# Designing a minibinder for an Acinetobacter Rha family regulator

Our target is an Rha family transcriptional regulator from Acinetobacter gerneri.

Target sequence: MPKYSRWDDRITFSSLDIAALINKDHKHVKRDIRLIMTNNCVKELEKYKGVYLDKYKRKQSMYLLNTNLIKLLKQHYQRRSPEVSNLIAEHMMTVYKAHNEDIERKVNKFFEMWEPGCK

Starting binder: ESEDLEILRAELSPEQYASALRILEEPPPQLAEMARRSGAEEYENFPPPSEDEIRRYAELILARLRRRRQ

Here is the predicted structure of the unmutated complex.
């Protein structure tokens, strides 16, 4: 499992995706996240807030969790709903894999820019 | 500036190095998706690349440059 690092803010997990993943109302997932932040004395709540456009192009709020917060959310569901906790773990692994693959994509993009016809 | 980036700078032209940094600083997939969902500039101030990202990126570029120069 990846360890929390102050440098992992570039890896995030949206409350909207989590709600869809675990088949739970997004407003209830947001409530669970707020509870976890309060219970663990998480500061600077505004830094985890994000927005998205709904199907009517209206701005709606969501949370963007870092590695530490999604681990706490996973733990929150572990006792009563271990299958939900497992879905969150699988989602974390998918996101980490995509992040690692993105580094390779960037290397390829650099060489595509500079290899063909590069001076 | 990290030691990995200093090594990379020595191997690239100034223009190549500038574009390598610009590409490295592109937001990760999840943040890029969030920016798209928000309808634009909500996420203009993305967090900087991590030290591990920088190291892996520079190492991959240098390895490929070395292979081409043999």
């Amino acid at each position: 499992m990846p360890k929390y690092s102050r440098w992992d803010d570039r890896i995030t997990f949206s409350s909207l995706d989590i709600a869809a993943l675990i088949n739970k109302d997004h407003k209830h997932v947001k409530r669970d996240i707020r509870l976890i932040m309060t219970n663990n004395c998480v500061k600077e709540l505004e830094k985890y807030k994000g927005v998205y456009l709904d199907k009517y192009k209206r701005k709606q709020s969501m949370y963007l969790l870092n590695t530490n917060l999604i681990k706490l959310l996973k733990q929150h569901y572990q006792r009563r709903s271990p299958e939900v906790s497992n879905l969150i773990a699988e989602h974390m692994m998918t996101v980490y894999k995509a992040h690692n693959e993105d580094i390779e994509r960037k290397v390829n993009k650099f060489f595509e820019m500079w290899e063909p016809g590069c001076k | 500036e990290s030691e990995d980036l200093e090594i990379l700078r020595a191997e690239l032209s100034p223009e190549q190095y500038a574009s390598a940094l610009r590409i490295l600083e592109e937001p990760p997939p999840q943040l890029a998706e969030m920016a798209r969902r928000s309808g634009a500039e909500e996420y203009e101030n993305f967090p900087p690349p991590s030290e591990d990202e920088i190291r892996r990126y520079a190492e991959l570029i240098l390895a490929r440059l070395r292979r081409r120069r043999q």

Every structure and effect we discuss is a computer prediction, judged at the binding interface rather than measured.

## 1. Ser19Asp, Pro29Arg and Gln30Pro

We begin by swapping three binder residues, Ser19Asp, Pro29Arg and Gln30Pro, and the model finds this mutant more likely to bind.

In helix 2, Asp19 keeps serine's hydrogen bond to the target's Trp114 and also reaches Met113. At the start of helix 3, Arg29 adds a backbone hydrogen bond to the target's Asp102 and lies against Arg105, despite their like charges. Pro30 trades the target's Val95 for Ala98, His99 and Asp102. Proline often suits a helix's first turn, but we cannot credit any single swap. This mutant becomes the parent sequence.

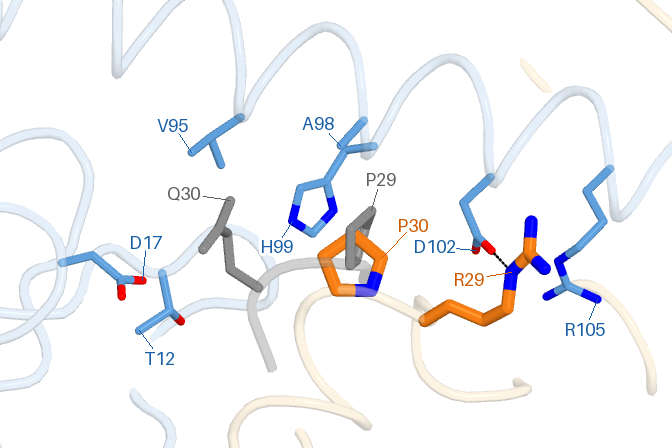
Gln30Pro and Pro29Arg near the target's His99, Asp102 and Arg105, with old side chains gray, new ones orange and target residues blue. Each close-up shows one of several predicted models, with close polar atoms joined by dashes; a bond that most other predictions lack is treated as absent in the text.

## 2. Arg29Phe

With Arg29Phe, predicted binding becomes far less likely.

The backbone bond to the target's Asp102 survives, but the packing against Asp102 and Arg105 goes, and the binder shifts position. A rigid ring seems a poor substitute for a flexible chain on this charged surface. We keep Arg29.

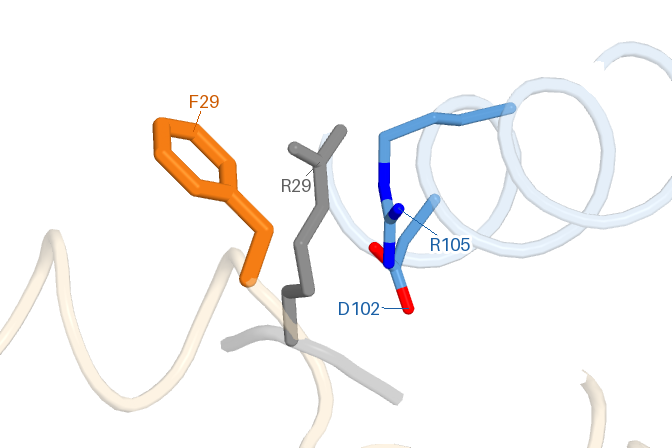
Arg29Phe beside the target's Asp102 and Arg105.

## 3. Ser38His

Next comes Ser38His, which the model rates as more likely to bind.

Serine, in helix 3, hardly reaches the target. Histidine hydrogen-bonds to the target's Ser14 and nestles against Leu16, Tyr52 and Met62, while its backbone pairs with that of Leu53. A ring with polar nitrogens plausibly fills this space and satisfies the nearby hydroxyl at once. His38 joins the parent sequence.

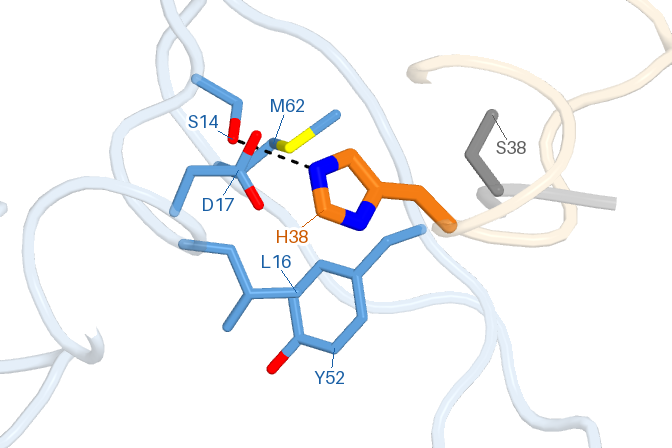
Ser38His among the target's Ser14, Leu16, Tyr52 and Met62, with the old binder laid onto the new pose.

## 4. Gln16Met, Pro30Met and Leu31Tyr

Combining Gln16Met, Pro30Met and Leu31Tyr lowers the predicted chance of binding.

Met16 touches the target's Phe110 and Trp114, just as glutamine does. Met30 gives up the target's Ala98 and Asp102 for Thr12 and Val95, and Tyr31 leaves Arg10 for Ile11 and His99. The binder's preceding loop also loses contacts with the target's Arg10. Bulkier side chains may unsettle this corner, though we cannot separate their effects. The parent sequence stays.

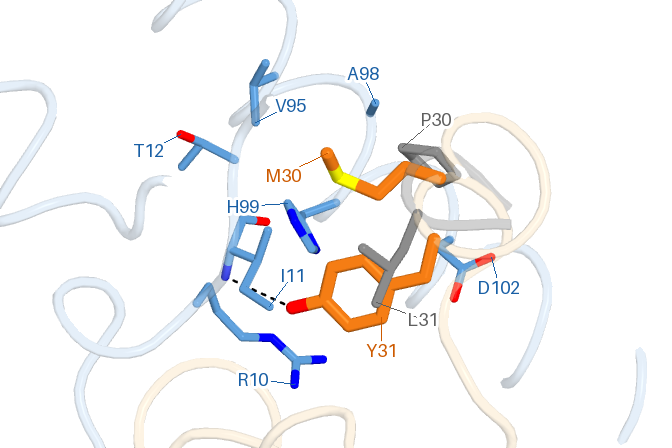
Pro30Met and Leu31Tyr near the target's Arg10, Ile11, Thr12 and His99.

## 5. Met34Arg

The mutant carrying Met34Arg is more likely to bind, by the model.

In helix 3, methionine simply rests on the target's Thr12 and Ser14. Arginine keeps the Ser14 contact and hydrogen-bonds to Thr12, including its backbone. Some neighboring contacts rearrange too, but the likely lesson is that this polar patch rewards a long hydrogen-bond donor. We carry Arg34 forward.

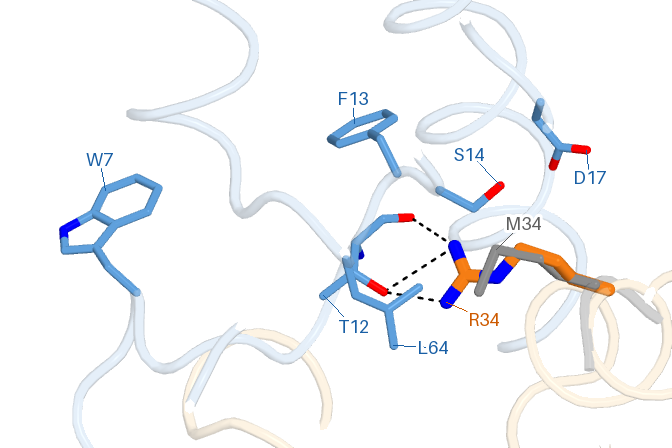
Met34Arg beside the target's Thr12, Phe13 and Ser14.

## 6. Gln16Ala, Glu51Trp and Asp52Glu

Now take Gln16Ala, Glu51Trp and Asp52Glu together: the model considers binding less likely.

Ala16 still meets the target's Phe110 and Trp114. In helix 4, position 51 only grazes the target's N-terminal loop, before and after, and position 52 makes no lasting contact either way. The contacts don't explain the decline, and we drop all three swaps.

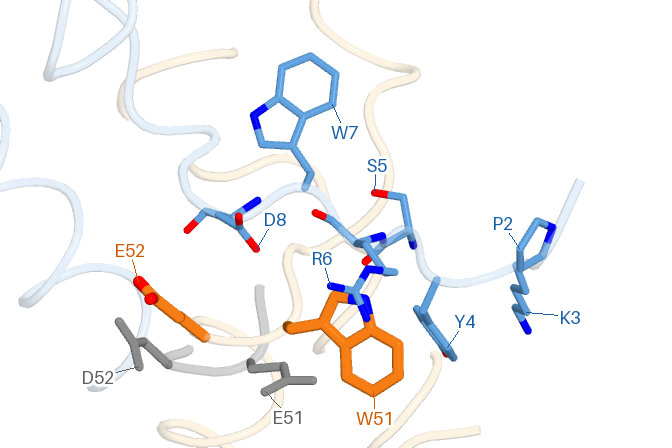
Glu51Trp and Asp52Glu near the target's N-terminal residues, including Tyr4, Ser5 and Arg6.

## 7. Leu60Gln

Leu60Gln leaves the predicted likelihood of binding about where it was.

Both side chains lie against the target's Val107 from helix 4, so this contact apparently does not demand a fully hydrophobic partner. With nothing gained, we keep leucine.

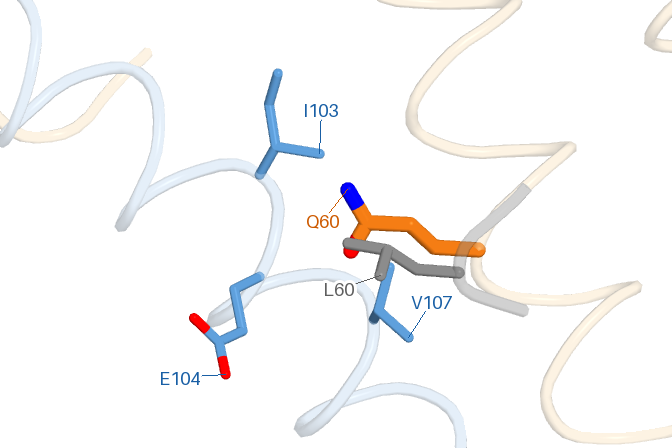
Leu60Gln near the target's Ile103, Glu104 and Val107.

## 8. Ile23Glu

What about Ile23Glu? By the model, it is about as likely to bind as the parent sequence.

From helix 2, isoleucine packs against the target's Lys106, Lys109 and Phe110. Glutamate lets go of Lys106 and Phe110, but forms a salt bridge with Lys109 and touches Met113. The charge pair may just offset the lost packing. Ile23 stays.

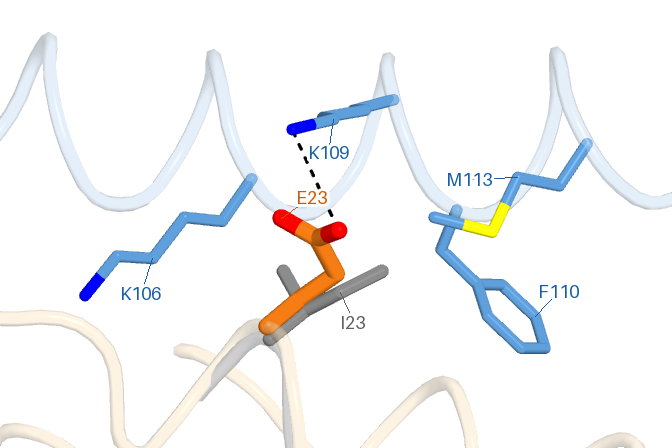
Ile23Glu among the target's Lys106, Lys109, Phe110 and Met113.

## 9. Tyr57Phe

Removing a hydroxyl with Tyr57Phe makes little difference to predicted binding.

Either ring sits against the target's Lys106 and Val107, which suggests the hydroxyl adds little to this helix 4 contact. We retain tyrosine.

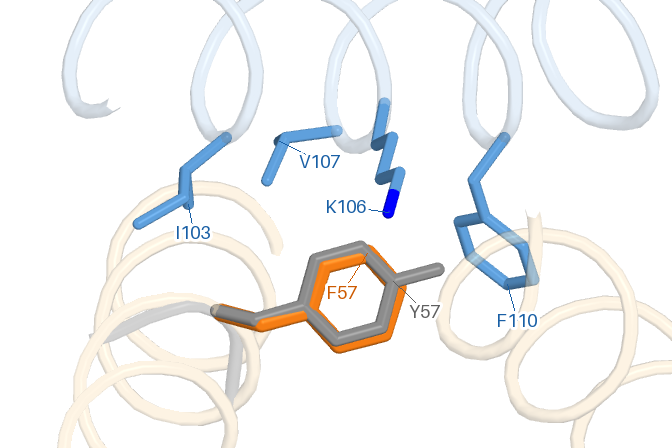
Tyr57Phe beside the target's Lys106 and Val107.

## 10. Glu26Arg

Here we reverse a charge, Glu26Arg, and the model finds binding neither more nor less likely.

This loop residue loses its salt bridge to the target's Lys109 and now packs against it, positive beside positive. Its backbone bond to the target's Lys106 persists. Perhaps the salt bridge is worth little, as is common on exposed surfaces. The parent sequence keeps Glu26.

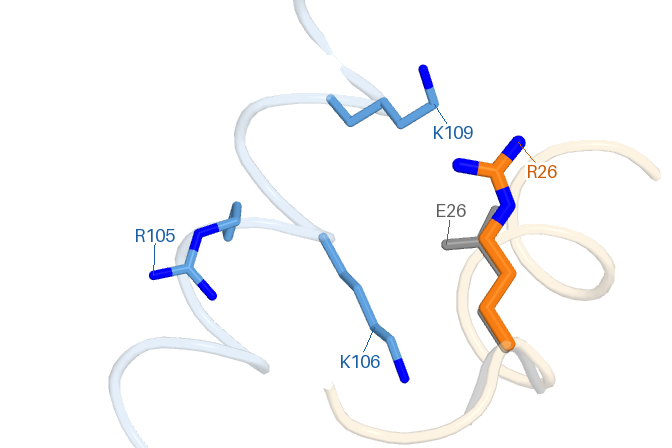
Glu26Arg near the target's Arg105, Lys106 and Lys109.

## 11. Ile61Val

After Ile61Val, the modelled chance of binding is essentially unchanged.

Valine is a carbon shorter, yet from helix 4 it reaches the same target residues, Val107, Phe110 and Phe111. Either branched hydrophobic side chain seems to serve, and we stay with isoleucine.

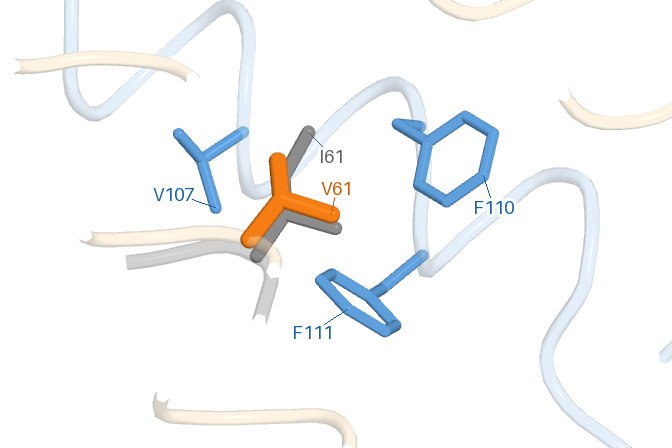
Ile61Val against the target's Val107, Phe110 and Phe111.

## 12. Pro28Asp, Arg29Tyr and Arg34Gln

Pro28Asp, Arg29Tyr and Arg34Gln give a mutant that is far less likely to bind, by the model.

Asp28 gains a hydrogen bond to the target's His99, but loses proline's packing on Arg10 and puts a negative charge near Asp102. Tyr29 largely preserves arginine's contacts. Gln34 keeps the bond to the target's Thr12 backbone, losing the other Thr12 bond and the Ser14 contact. Any of these could contribute, including a ring at position 29 again. None is carried forward.

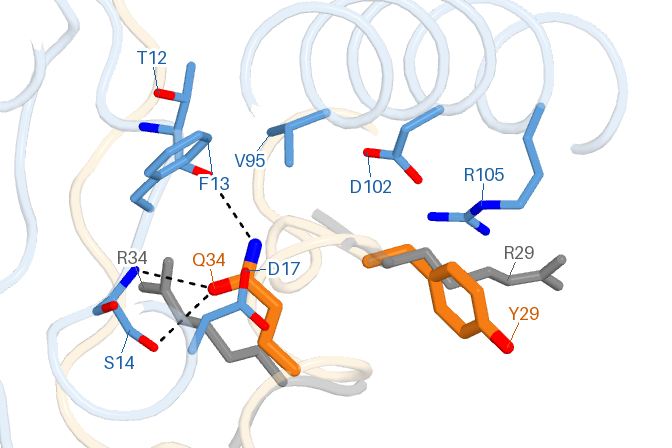
Arg34Gln and Arg29Tyr near the target's Thr12, Ser14, Asp102 and Arg105, with the old binder laid onto the new pose.

## 13. Asp19Leu, Gly39Phe and Pro49Phe

With Asp19Leu, Gly39Phe and Pro49Phe, binding looks far less likely to the model.

In the parent sequence, Asp19 hydrogen-bonds to the target's Trp114, while the binder's loop residues Gly39 and Pro49 only brush the surface. The mutant cannot be placed reliably, so we have no new contacts to read. Leucine's side chain cannot make that bond, and replacing glycine and proline may distort the loop, but these are guesses. We keep the parent sequence.

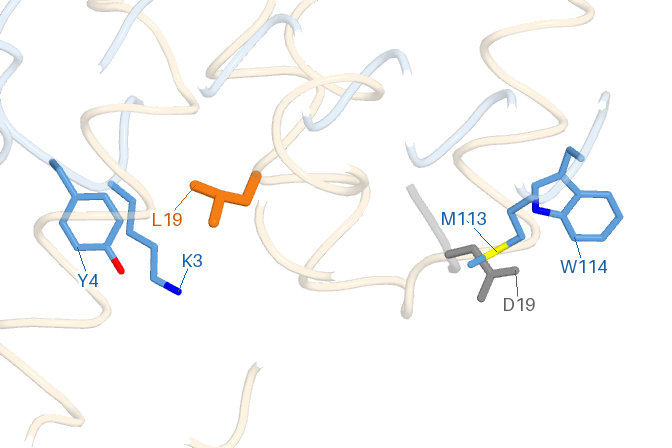
Asp19Leu near the target's Met113 and Trp114, with the mutant laid onto the parent sequence's pose.

## 14. Arg64Ser

Arg64Ser leaves the binder about equally likely to bind in the model.

Serine gives up arginine's hydrogen bond to the target's Asn108 but still touches Phe111, which the binder's Arg68 now contacts too. That bond from helix 4 appears dispensable. Arg64 remains.

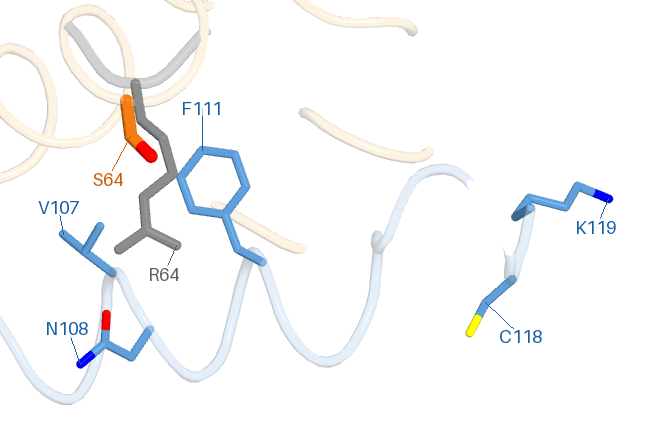
Arg64Ser beside the target's Asn108 and Phe111.

## 15. Gly39Tyr

A single swap, Gly39Tyr, sharply reduces the predicted likelihood of binding.

Glycine scarcely meets the target's Leu53, whereas tyrosine packs against Leu53 and Lys59. However, the binder's Tyr43 loses the target's Val51 and Lys59, and its Arg34 loses Ser14. The ring may displace its neighbors, or the turn after helix 3 may need glycine's flexibility. Both readings fit the earlier mutant containing Phe39. We keep glycine.

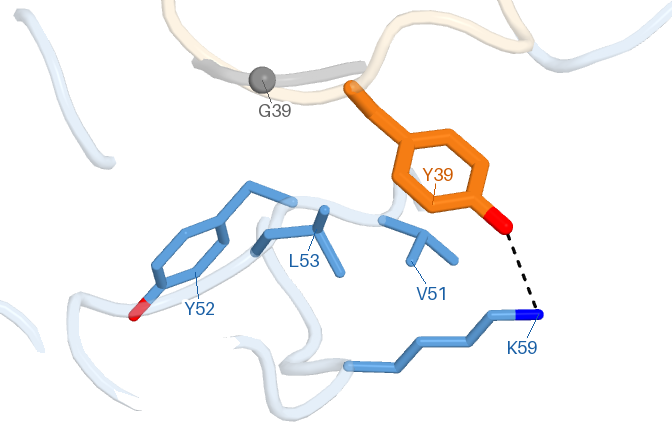
Gly39Tyr near the target's Val51, Leu53 and Lys59.

## 16. Gln16Tyr

For Gln16Tyr, the model sees no real change in the chance of binding.

Tyrosine contacts the target's Phe110 and Trp114, like every residue we have seen here. Meanwhile the binder's Glu15 and Asp19 lose their interactions with that tryptophan, possibly cancelling any benefit from the ring. Gln16 stays.

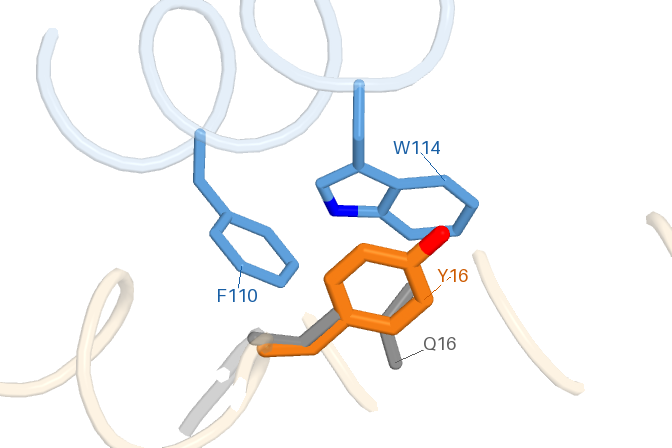
Gln16Tyr against the target's Phe110 and Trp114.

## 17. Leu24Tyr, Pro47Arg and Ile61Gln

Put Leu24Tyr, Pro47Arg and Ile61Gln together, and the model judges binding much less likely.

Tyr24 keeps its backbone bond to the target's Lys106 and adds packing on Trp7 and Ile103. Arg47 brings positive charge beside the target's Arg10, and the backbone bonds from binder positions 47 and 48 to that arginine disappear. Gln61 holds the target's Phe110 but loses Val107 and Phe111. Repulsion and a polar group in a hydrophobic patch are both plausible causes, though neither is isolated. We discard the mutant.

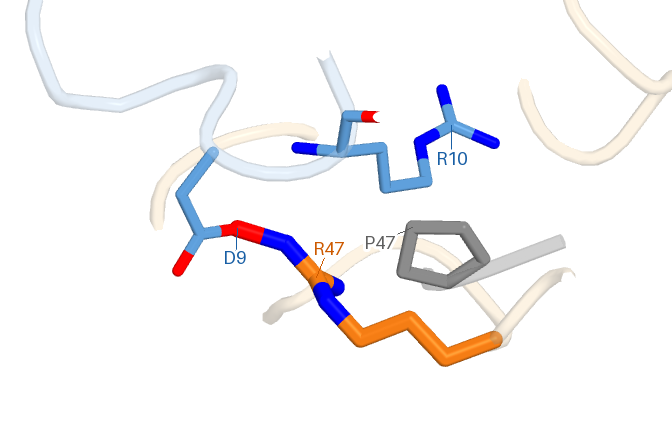
Pro47Arg beside the target's Asp9 and Arg10.

## 18. Asp19Glu

Lengthening an acid with Asp19Glu has no clear effect on how likely binding is predicted to be.

Glutamate still touches the target's Met113 but loses the hydrogen bond to Trp114, so that bond does not seem essential. We keep Asp19.

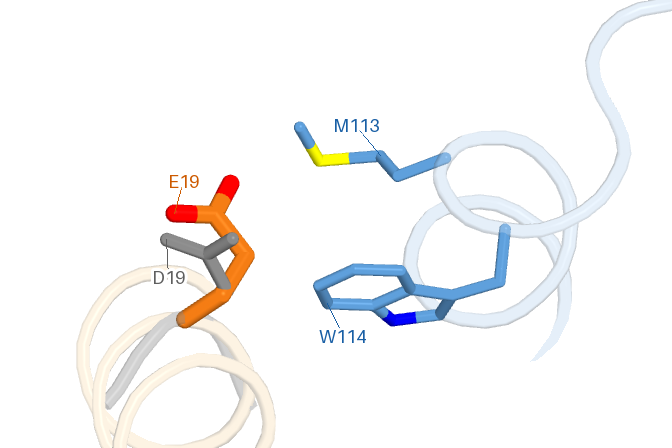
Asp19Glu near the target's Met113 and Trp114.

## What this target wants from a binder

Our best design is the fifth mutant, which carries Ser19Asp, Pro29Arg, Gln30Pro, Met34Arg and Ser38His. The model places it confidently and finds it far more likely to bind than the starting binder.

Final binder: ESEDLEILRAELSPEQYADALRILEEPPRPLAERARRHGAEEYENFPPPSEDEIRRYAELILARLRRRRQ

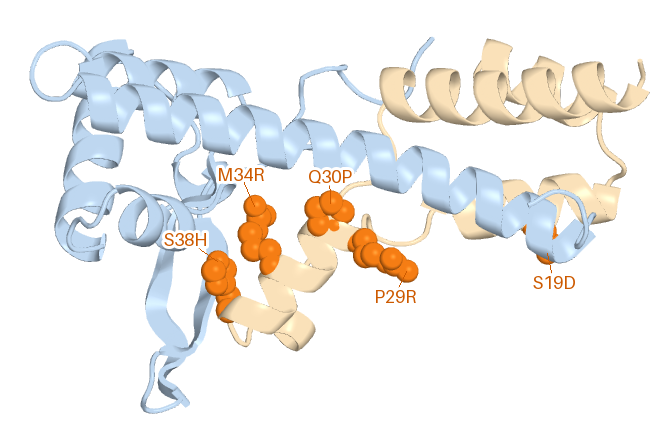
The final complex, with the target pale blue, the binder pale orange and side chains that differ from the start as orange spheres.

The predictions favor a binder that covers two regions. Helices 2 and 4 enclose the target's Val107, Phe110, Phe111 and Trp114. Here a ring at binder position 57 and a branched hydrophobic residue at 61 fit well, while positions 16, 19, 23, 60 and 64 each tolerate a swap without a gain.

The clearest predicted gains come from helix 3: a long hydrogen-bond donor at 34 for the target's Thr12, and a polar ring at 38 for its Ser14, Leu16, Tyr52 and Met62. Arg29 and Pro30 sit by the target's Asp102, though their benefit appears only together with Asp19.

The predictions argue against aromatic rings at binder positions 29 and 39, where arginine and glycine are preferred. More tentatively, they favor keeping Pro28 and Pro47 against the target's Arg10, and avoiding like charges at those positions or a polar side chain at 61.